Designing a minibinder against a GntR-type helix-turn-helix protein

Our target is an HTH gntR-type domain-containing protein from Thermoanaerobaculum: MNLNLDPTDPTPLWSQLAQRLRELVATGRLAPGDPVPSVRVLARQLTLNPATVSKALQALVAEGVFTVRRGEGTFVAPDPPRMSDQQRRQALAKAAFGYAVQARTLRASLGEAQDALAQQWAQLDQNRGEP

We start from this 64-residue minibinder: SLEFEMTLEELESFKKFNKATYATDENEAELDRIFSDAMEAQKAGDEEAFNAAMEELDEFLERN

Predicted structure:
Amino acid sequence: MNLNLDPTDPTPLWSQLAQRLRELVATGRLAPGDPVPSVRVLARQLTLNPATVSKALQALVAEGVFTVRRGEGTFVAPDPPRMSDQQRRQALAKAAFGYAVQARTLRASLGEAQDALAQQWAQLDQNRGEP
Amino acid sequence: SLEFEMTLEELESFKKFNKATYATDENEAELDRIFSDAMEAQKAGDEEAFNAAMEELDEFLERN
Repeated sequence: MNLNLDPTDPTPLWSQLAQRLRELVATGRLAPGDPVPSVRVLARQLTLNPATVSKALQALVAEGVFTVRRGEGTFVAPDPPRMSDQQRRQALAKAAFGYAVQARTLRASLGEAQDALAQQWAQLDQNRGEP
Repeated sequence: SLEFEMTLEELESFKKFNKATYATDENEAELDRIFSDAMEAQKAGDEEAFNAAMEELDEFLERN
């Protein structure tokens, strides 16, 4: 499992991990009812302090993204919360604004910025293999 | 190990999550003992004993 966590980001690692796991659930890569590995297993796979992983899982249980089955472990909730269409549009607009600022700083035309984005989008499809 | 680098406060939080998630009336005493061993090893600075307790935790989780 590769989640691209960044220790230099001012966002705490546990919050970054929670967000990445939320995204896996939202995109269906973790399906409702799927088992979540134990804290220790996840911490080893991600090379993280188990306290970081534990805090992320606790937050996701509190949000209703994960659920605990006592004695069995943690699972993806049967009906996890979904990002609203408005929240999705706002998140996409925020990301697009950041990209547009960088592209204009580099003096890229709209067409050049669009072409670069399309190339990276295509590479994500080619790099879908998992470790 | 990164696990051994947990503070006692962090280890207590880790224990609480594992108990809430995996403990049953039948196995709670075993889980409590495993974490007691880990906390004693942490206080003593005994990484080998700490790692042994964590391996016991893995075995506990696989049985249950």

Let's look at the site. The binder's first helix lays F14 and F17 on a patch formed by target V39, P50, L57 and Q58, while binder residues 21 to 23 meet the target's stretch from V68 to G73. The binder's opening loop runs beside target T47 to A51, and its third helix faces target R40 and R44.

Every structure and binding outcome here is a prediction, with no experimental measurement behind it. Each candidate is made from, and compared with, the best design so far, which I call the template.

We begin in the first helix with A20S, whose predicted affinity is similar to the template's. Alanine and serine both just graze target V68 and R70, so the hydroxyl seems to add little. A20 stays.

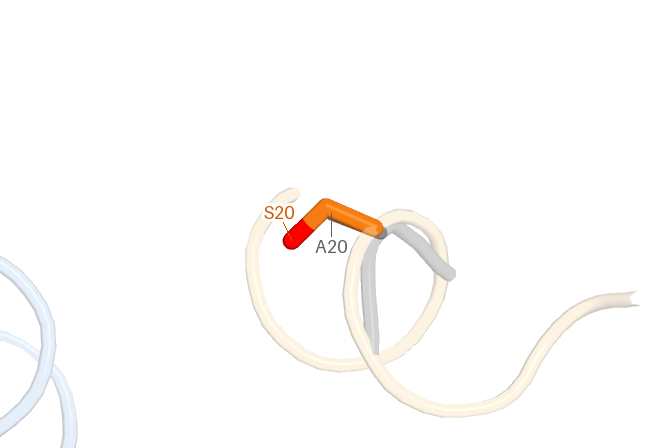
A20S, with the old side chain gray and the new one orange; target residues, otherwise blue, are too distant to appear. Throughout, dashed lines are the polar contacts of just the one model drawn; a bond that most other predictions lack is treated as absent in the text.

After T24F, in the loop following that helix, predicted affinity is sharply reduced. Threonine only brushes target R70 and G71, and with phenylalanine the binder cannot be placed reliably. Perhaps the loop cannot accommodate a ring. We keep T24.

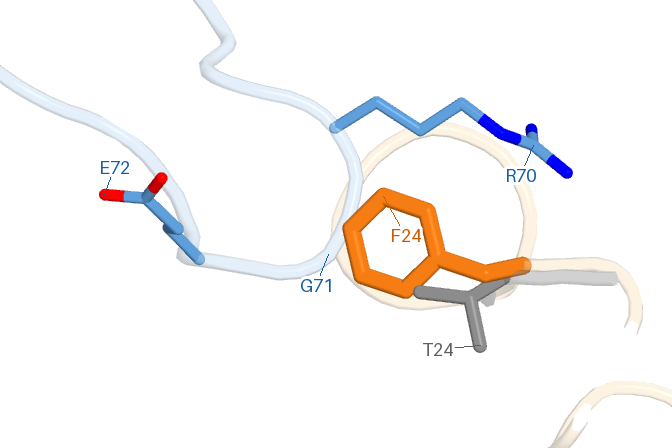
T24F laid onto the template's pose, with target R70, G71 and E72.

The expected effect of N18E, in the first helix, is beneficial. Asparagine has no lasting contact, and glutamate only skims target V39, which explains little. Its charge may suit the arginine-rich surface nearby. E18 enters the template.

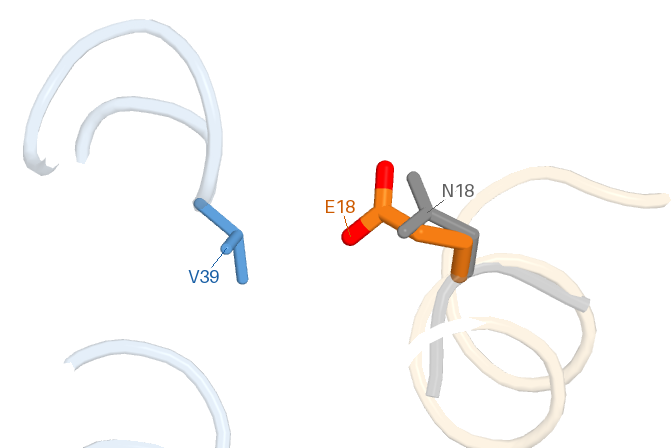
N18E beside target V39.

F14Y, a helical turn away, makes modelled binding stronger. The ring still rests on target V39 and P50 but leaves target R40, against which binder D58 and L61 now settle. That rearrangement may be the benefit, and we carry Y14 forward.

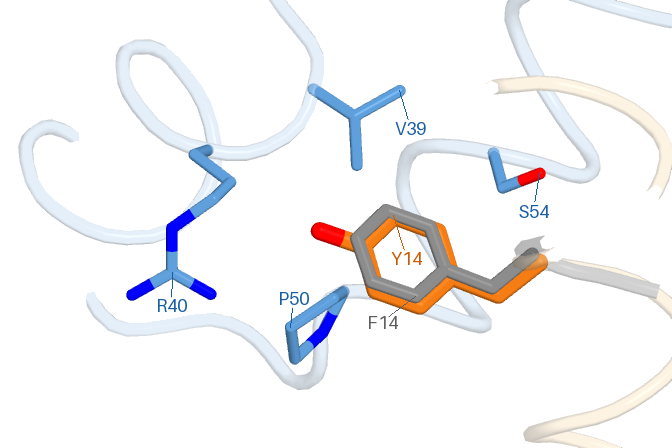
F14Y with target V39, R40, P50 and S54.

Set against the template, F17S is predicted to bind far less well. In the first helix, phenylalanine covers target V39, L57 and Q58. Serine instead hydrogen-bonds to target S54 and Q58, apparently a poor exchange for burying a large nonpolar ring. F17 stays.

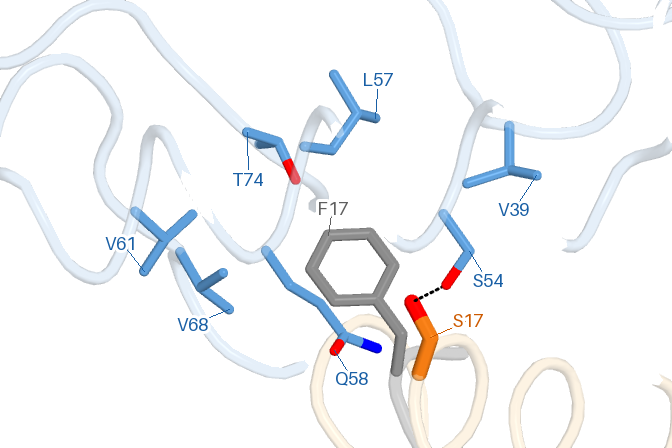
F17S among target V39, S54, L57, Q58, V61, V68 and T74.

Candidate E3D, in the opening loop, has higher predicted affinity. The shorter acid keeps the salt bridge to target R40 and lets go of target P50, while binder M54 and D58 lose packing against that arginine. The contacts offer no obvious reason for the gain. We adopt D3.

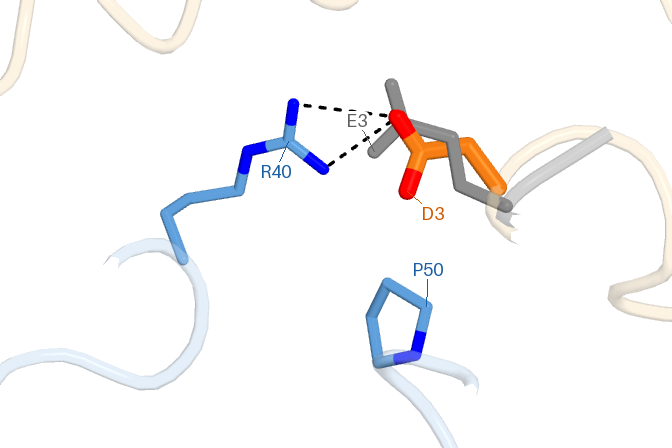
E3D with target R40 and P50.

After D58W, in the third helix, computed affinity falls steeply. Aspartate forms salt bridges with target R40 and R44. Tryptophan lies against them and target V41, but packing seemingly cannot replace the charge pairing. We keep D58.

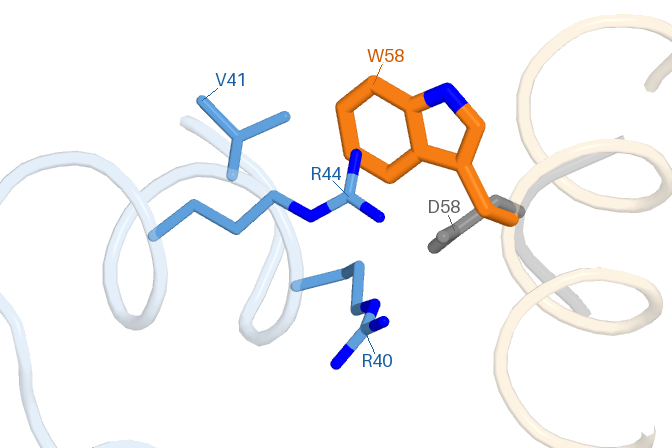
D58W with target R40, V41 and R44.

The predicted effect of E18W is severely detrimental. Glutamate lightly touches target V39 and R40, whereas tryptophan yields no trustworthy bound arrangement. Added bulk, lost charge or both could be responsible. E18 remains.

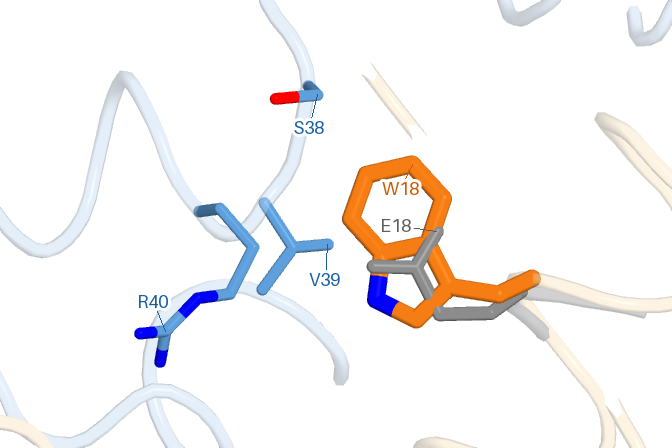
E18W laid onto the template's pose, with target S38, V39 and R40.

Together, F17M and D25Q make predicted binding weaker. Methionine still reaches target L57 and Q58 but misses V39. In the loop after the binder's first helix, glutamine gives up aspartate's salt bridge to target R70. This candidate cannot tell us which loss matters, and neither mutation is kept.

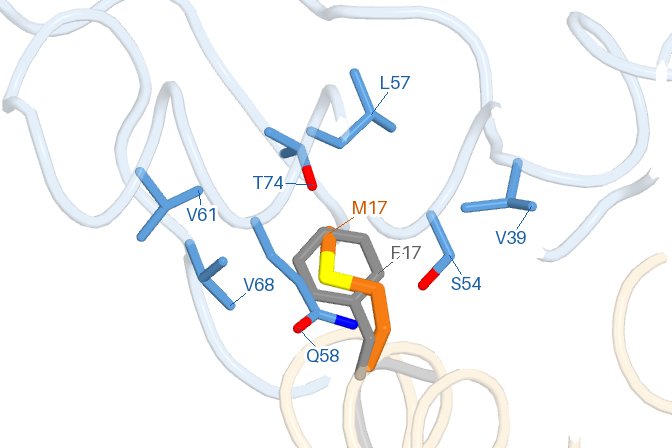
F17M among target V39, S54, L57, Q58, V61, V68 and T74.

Compared with the template, the candidate combining L2K and L57Y shows superior modelled binding. In the opening loop, lysine lies along target T47 and L48, as leucine does. In the third helix, tyrosine takes over the contact with target R40, and aromatic rings often pair well with arginine. Binder F17 also gains contact with target V68. We cannot divide the credit, and both mutations go forward.

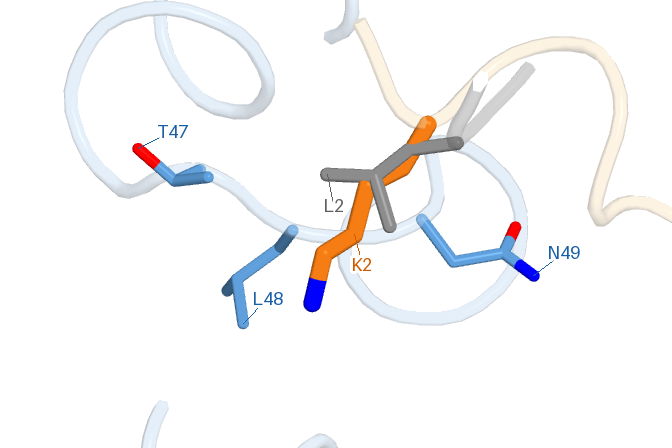
L2K with target T47, L48 and N49.

Candidate E18Q has lower predicted affinity than this new template. Either side chain just brushes target V39, though binder F17 shifts from target V68 to V61 and binder K2 picks up target N49. Glutamine is nearly glutamate's shape but neutral, so charge is a plausible explanation, consistent with the asparagine and tryptophan results. We keep E18.

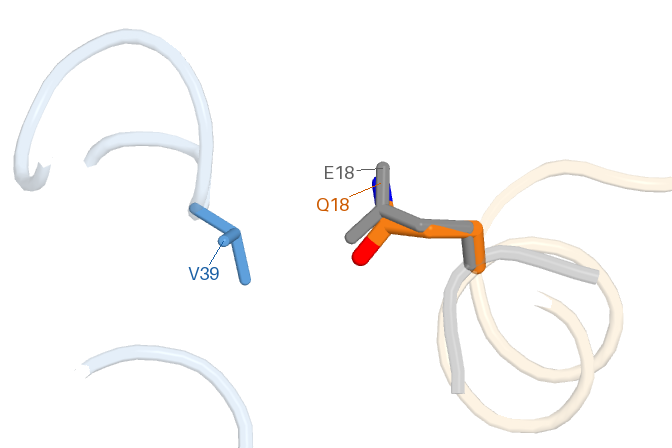
E18Q beside target V39.

After K2V, expected affinity is reduced. Valine touches target L48 and N49 but loses T47. Binder D3 and E18 gain packing on target P50 and V39, respectively, without making up the difference. A short, branched side chain may lack the reach needed here. K2 stays.

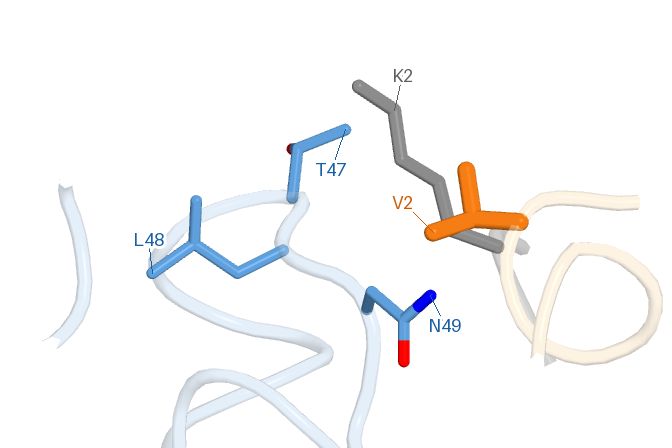
K2V with target T47, L48 and N49.

The computed effect of the reversal D3E is detrimental. Glutamate regains target P50 and keeps the salt bridge to target R40. This agrees with the earlier comparison, and perhaps the shorter acid makes that bridge with less flexibility to lose. We retain D3.

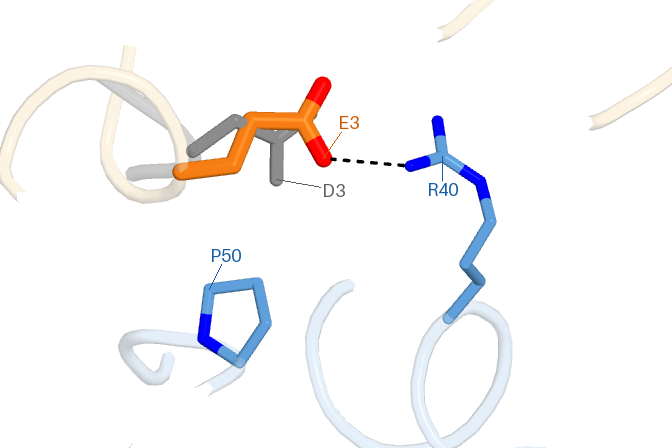
D3E with target R40 and P50.

D25G makes essentially no difference to predicted binding. The salt bridge to target R70 disappears, so it seems dispensable. That points toward F17M as the cost in the earlier pair, although glycine is not glutamine. The template keeps D25.

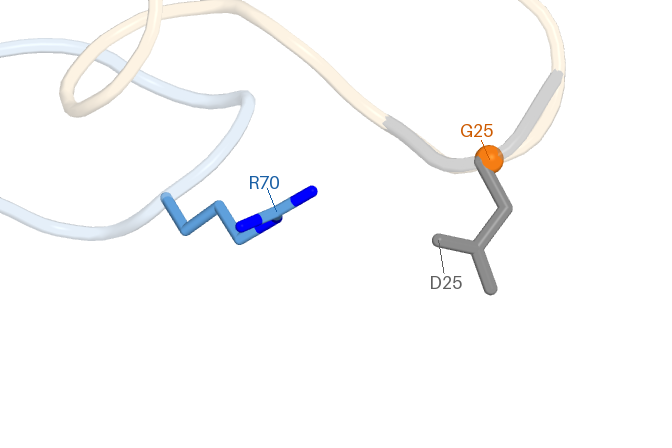
D25G beside target R70.

Set beside the template, S13A is about indistinguishable in modelled binding. Either small residue on the first helix only grazes target S54 and Q58, suggesting that the hydroxyl does little. S13 remains.

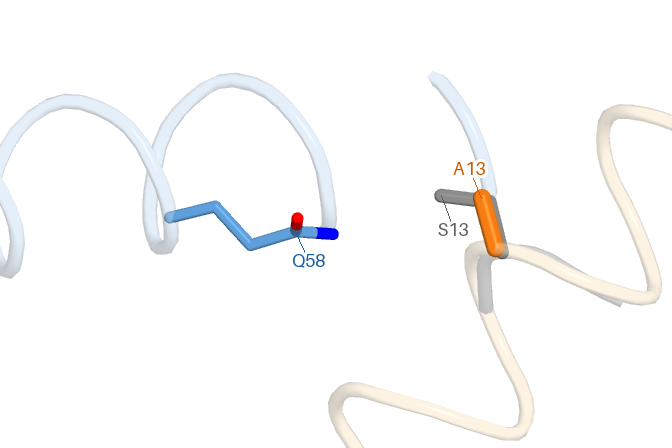
S13A beside target Q58.

The candidate with K2H and M54L has predicted affinity similar to the template's. Histidine holds target T47 and L48 and adds N49, while leucine, like methionine, leans on target R40 from the third helix. Binder Y14 loses target P50. The mutations may each be neutral or may cancel, and we take neither.

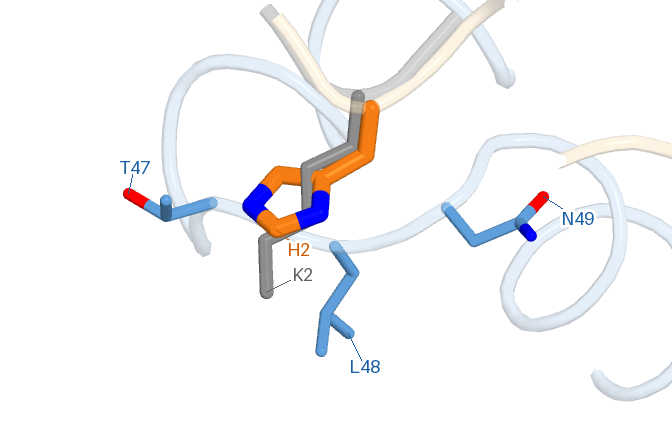
K2H with target T47, L48 and N49.

After M6L, in the opening loop, predicted affinity is greatly reduced. Methionine spans target P50 and A51, but leucine reaches only A51, and binder K2 loses target L48. The longer, unbranched chain may help seat the whole loop. M6 stays.

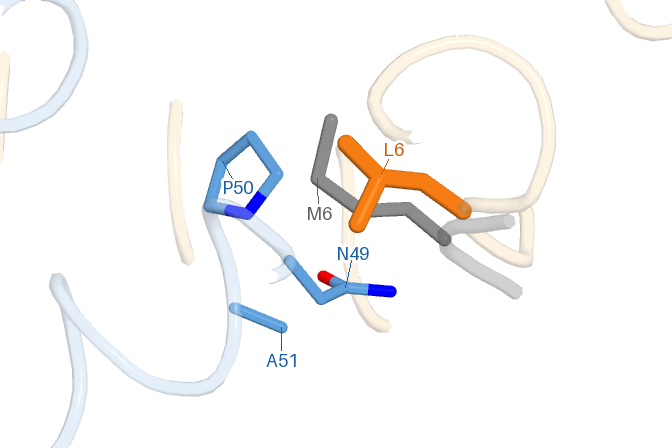
M6L with target N49, P50 and A51.

Our best design therefore carries L2K, E3D, F14Y, N18E and L57Y. It has a confidently modelled interface and is predicted to bind far better than the start: SKDFEMTLEELESYKKFEKATYATDENEAELDRIFSDAMEAQKAGDEEAFNAAMEEYDEFLERN

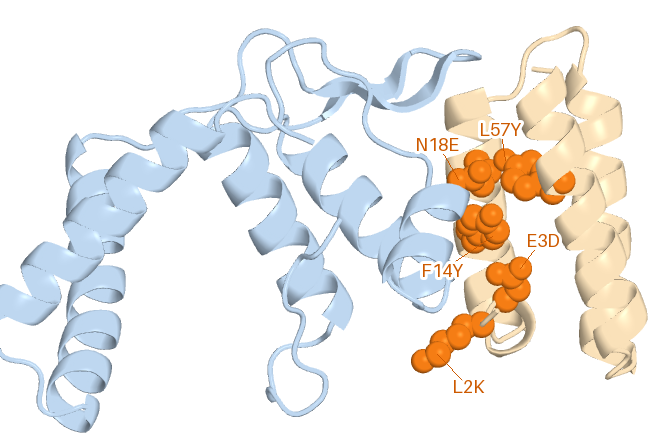
The final complex, with the target pale blue, the binder pale orange and the side chains that differ from the start as orange spheres.

So what does this target want? The predictions favor large side chains over its nonpolar patch: phenylalanine at binder position 17 against target V39, L57 and V68, tyrosine at 14 against target V39 and P50, and methionine at 6 across target P50 and A51. At binder position 2, they favor a side chain such as lysine that reaches target T47.

Around target R40 and R44, they favor acids on the binder, with aspartate at 3 and 58 and glutamate at 18. Binder M54, Y57 and L61 also surround R40, though their separate contributions are unknown. Binder T21 and A23 hydrogen-bond to the target's loop at G71 and R70, but neither is tested by mutation.

The predictions argue against bulky aromatics at binder positions 18, 24 and 58, a small polar residue at 17, leucine at 6 and valine at 2. They also suggest that salt bridges differ in worth: the binder can apparently spare the one from D25, while replacing D58 with tryptophan is expected to cost a great deal.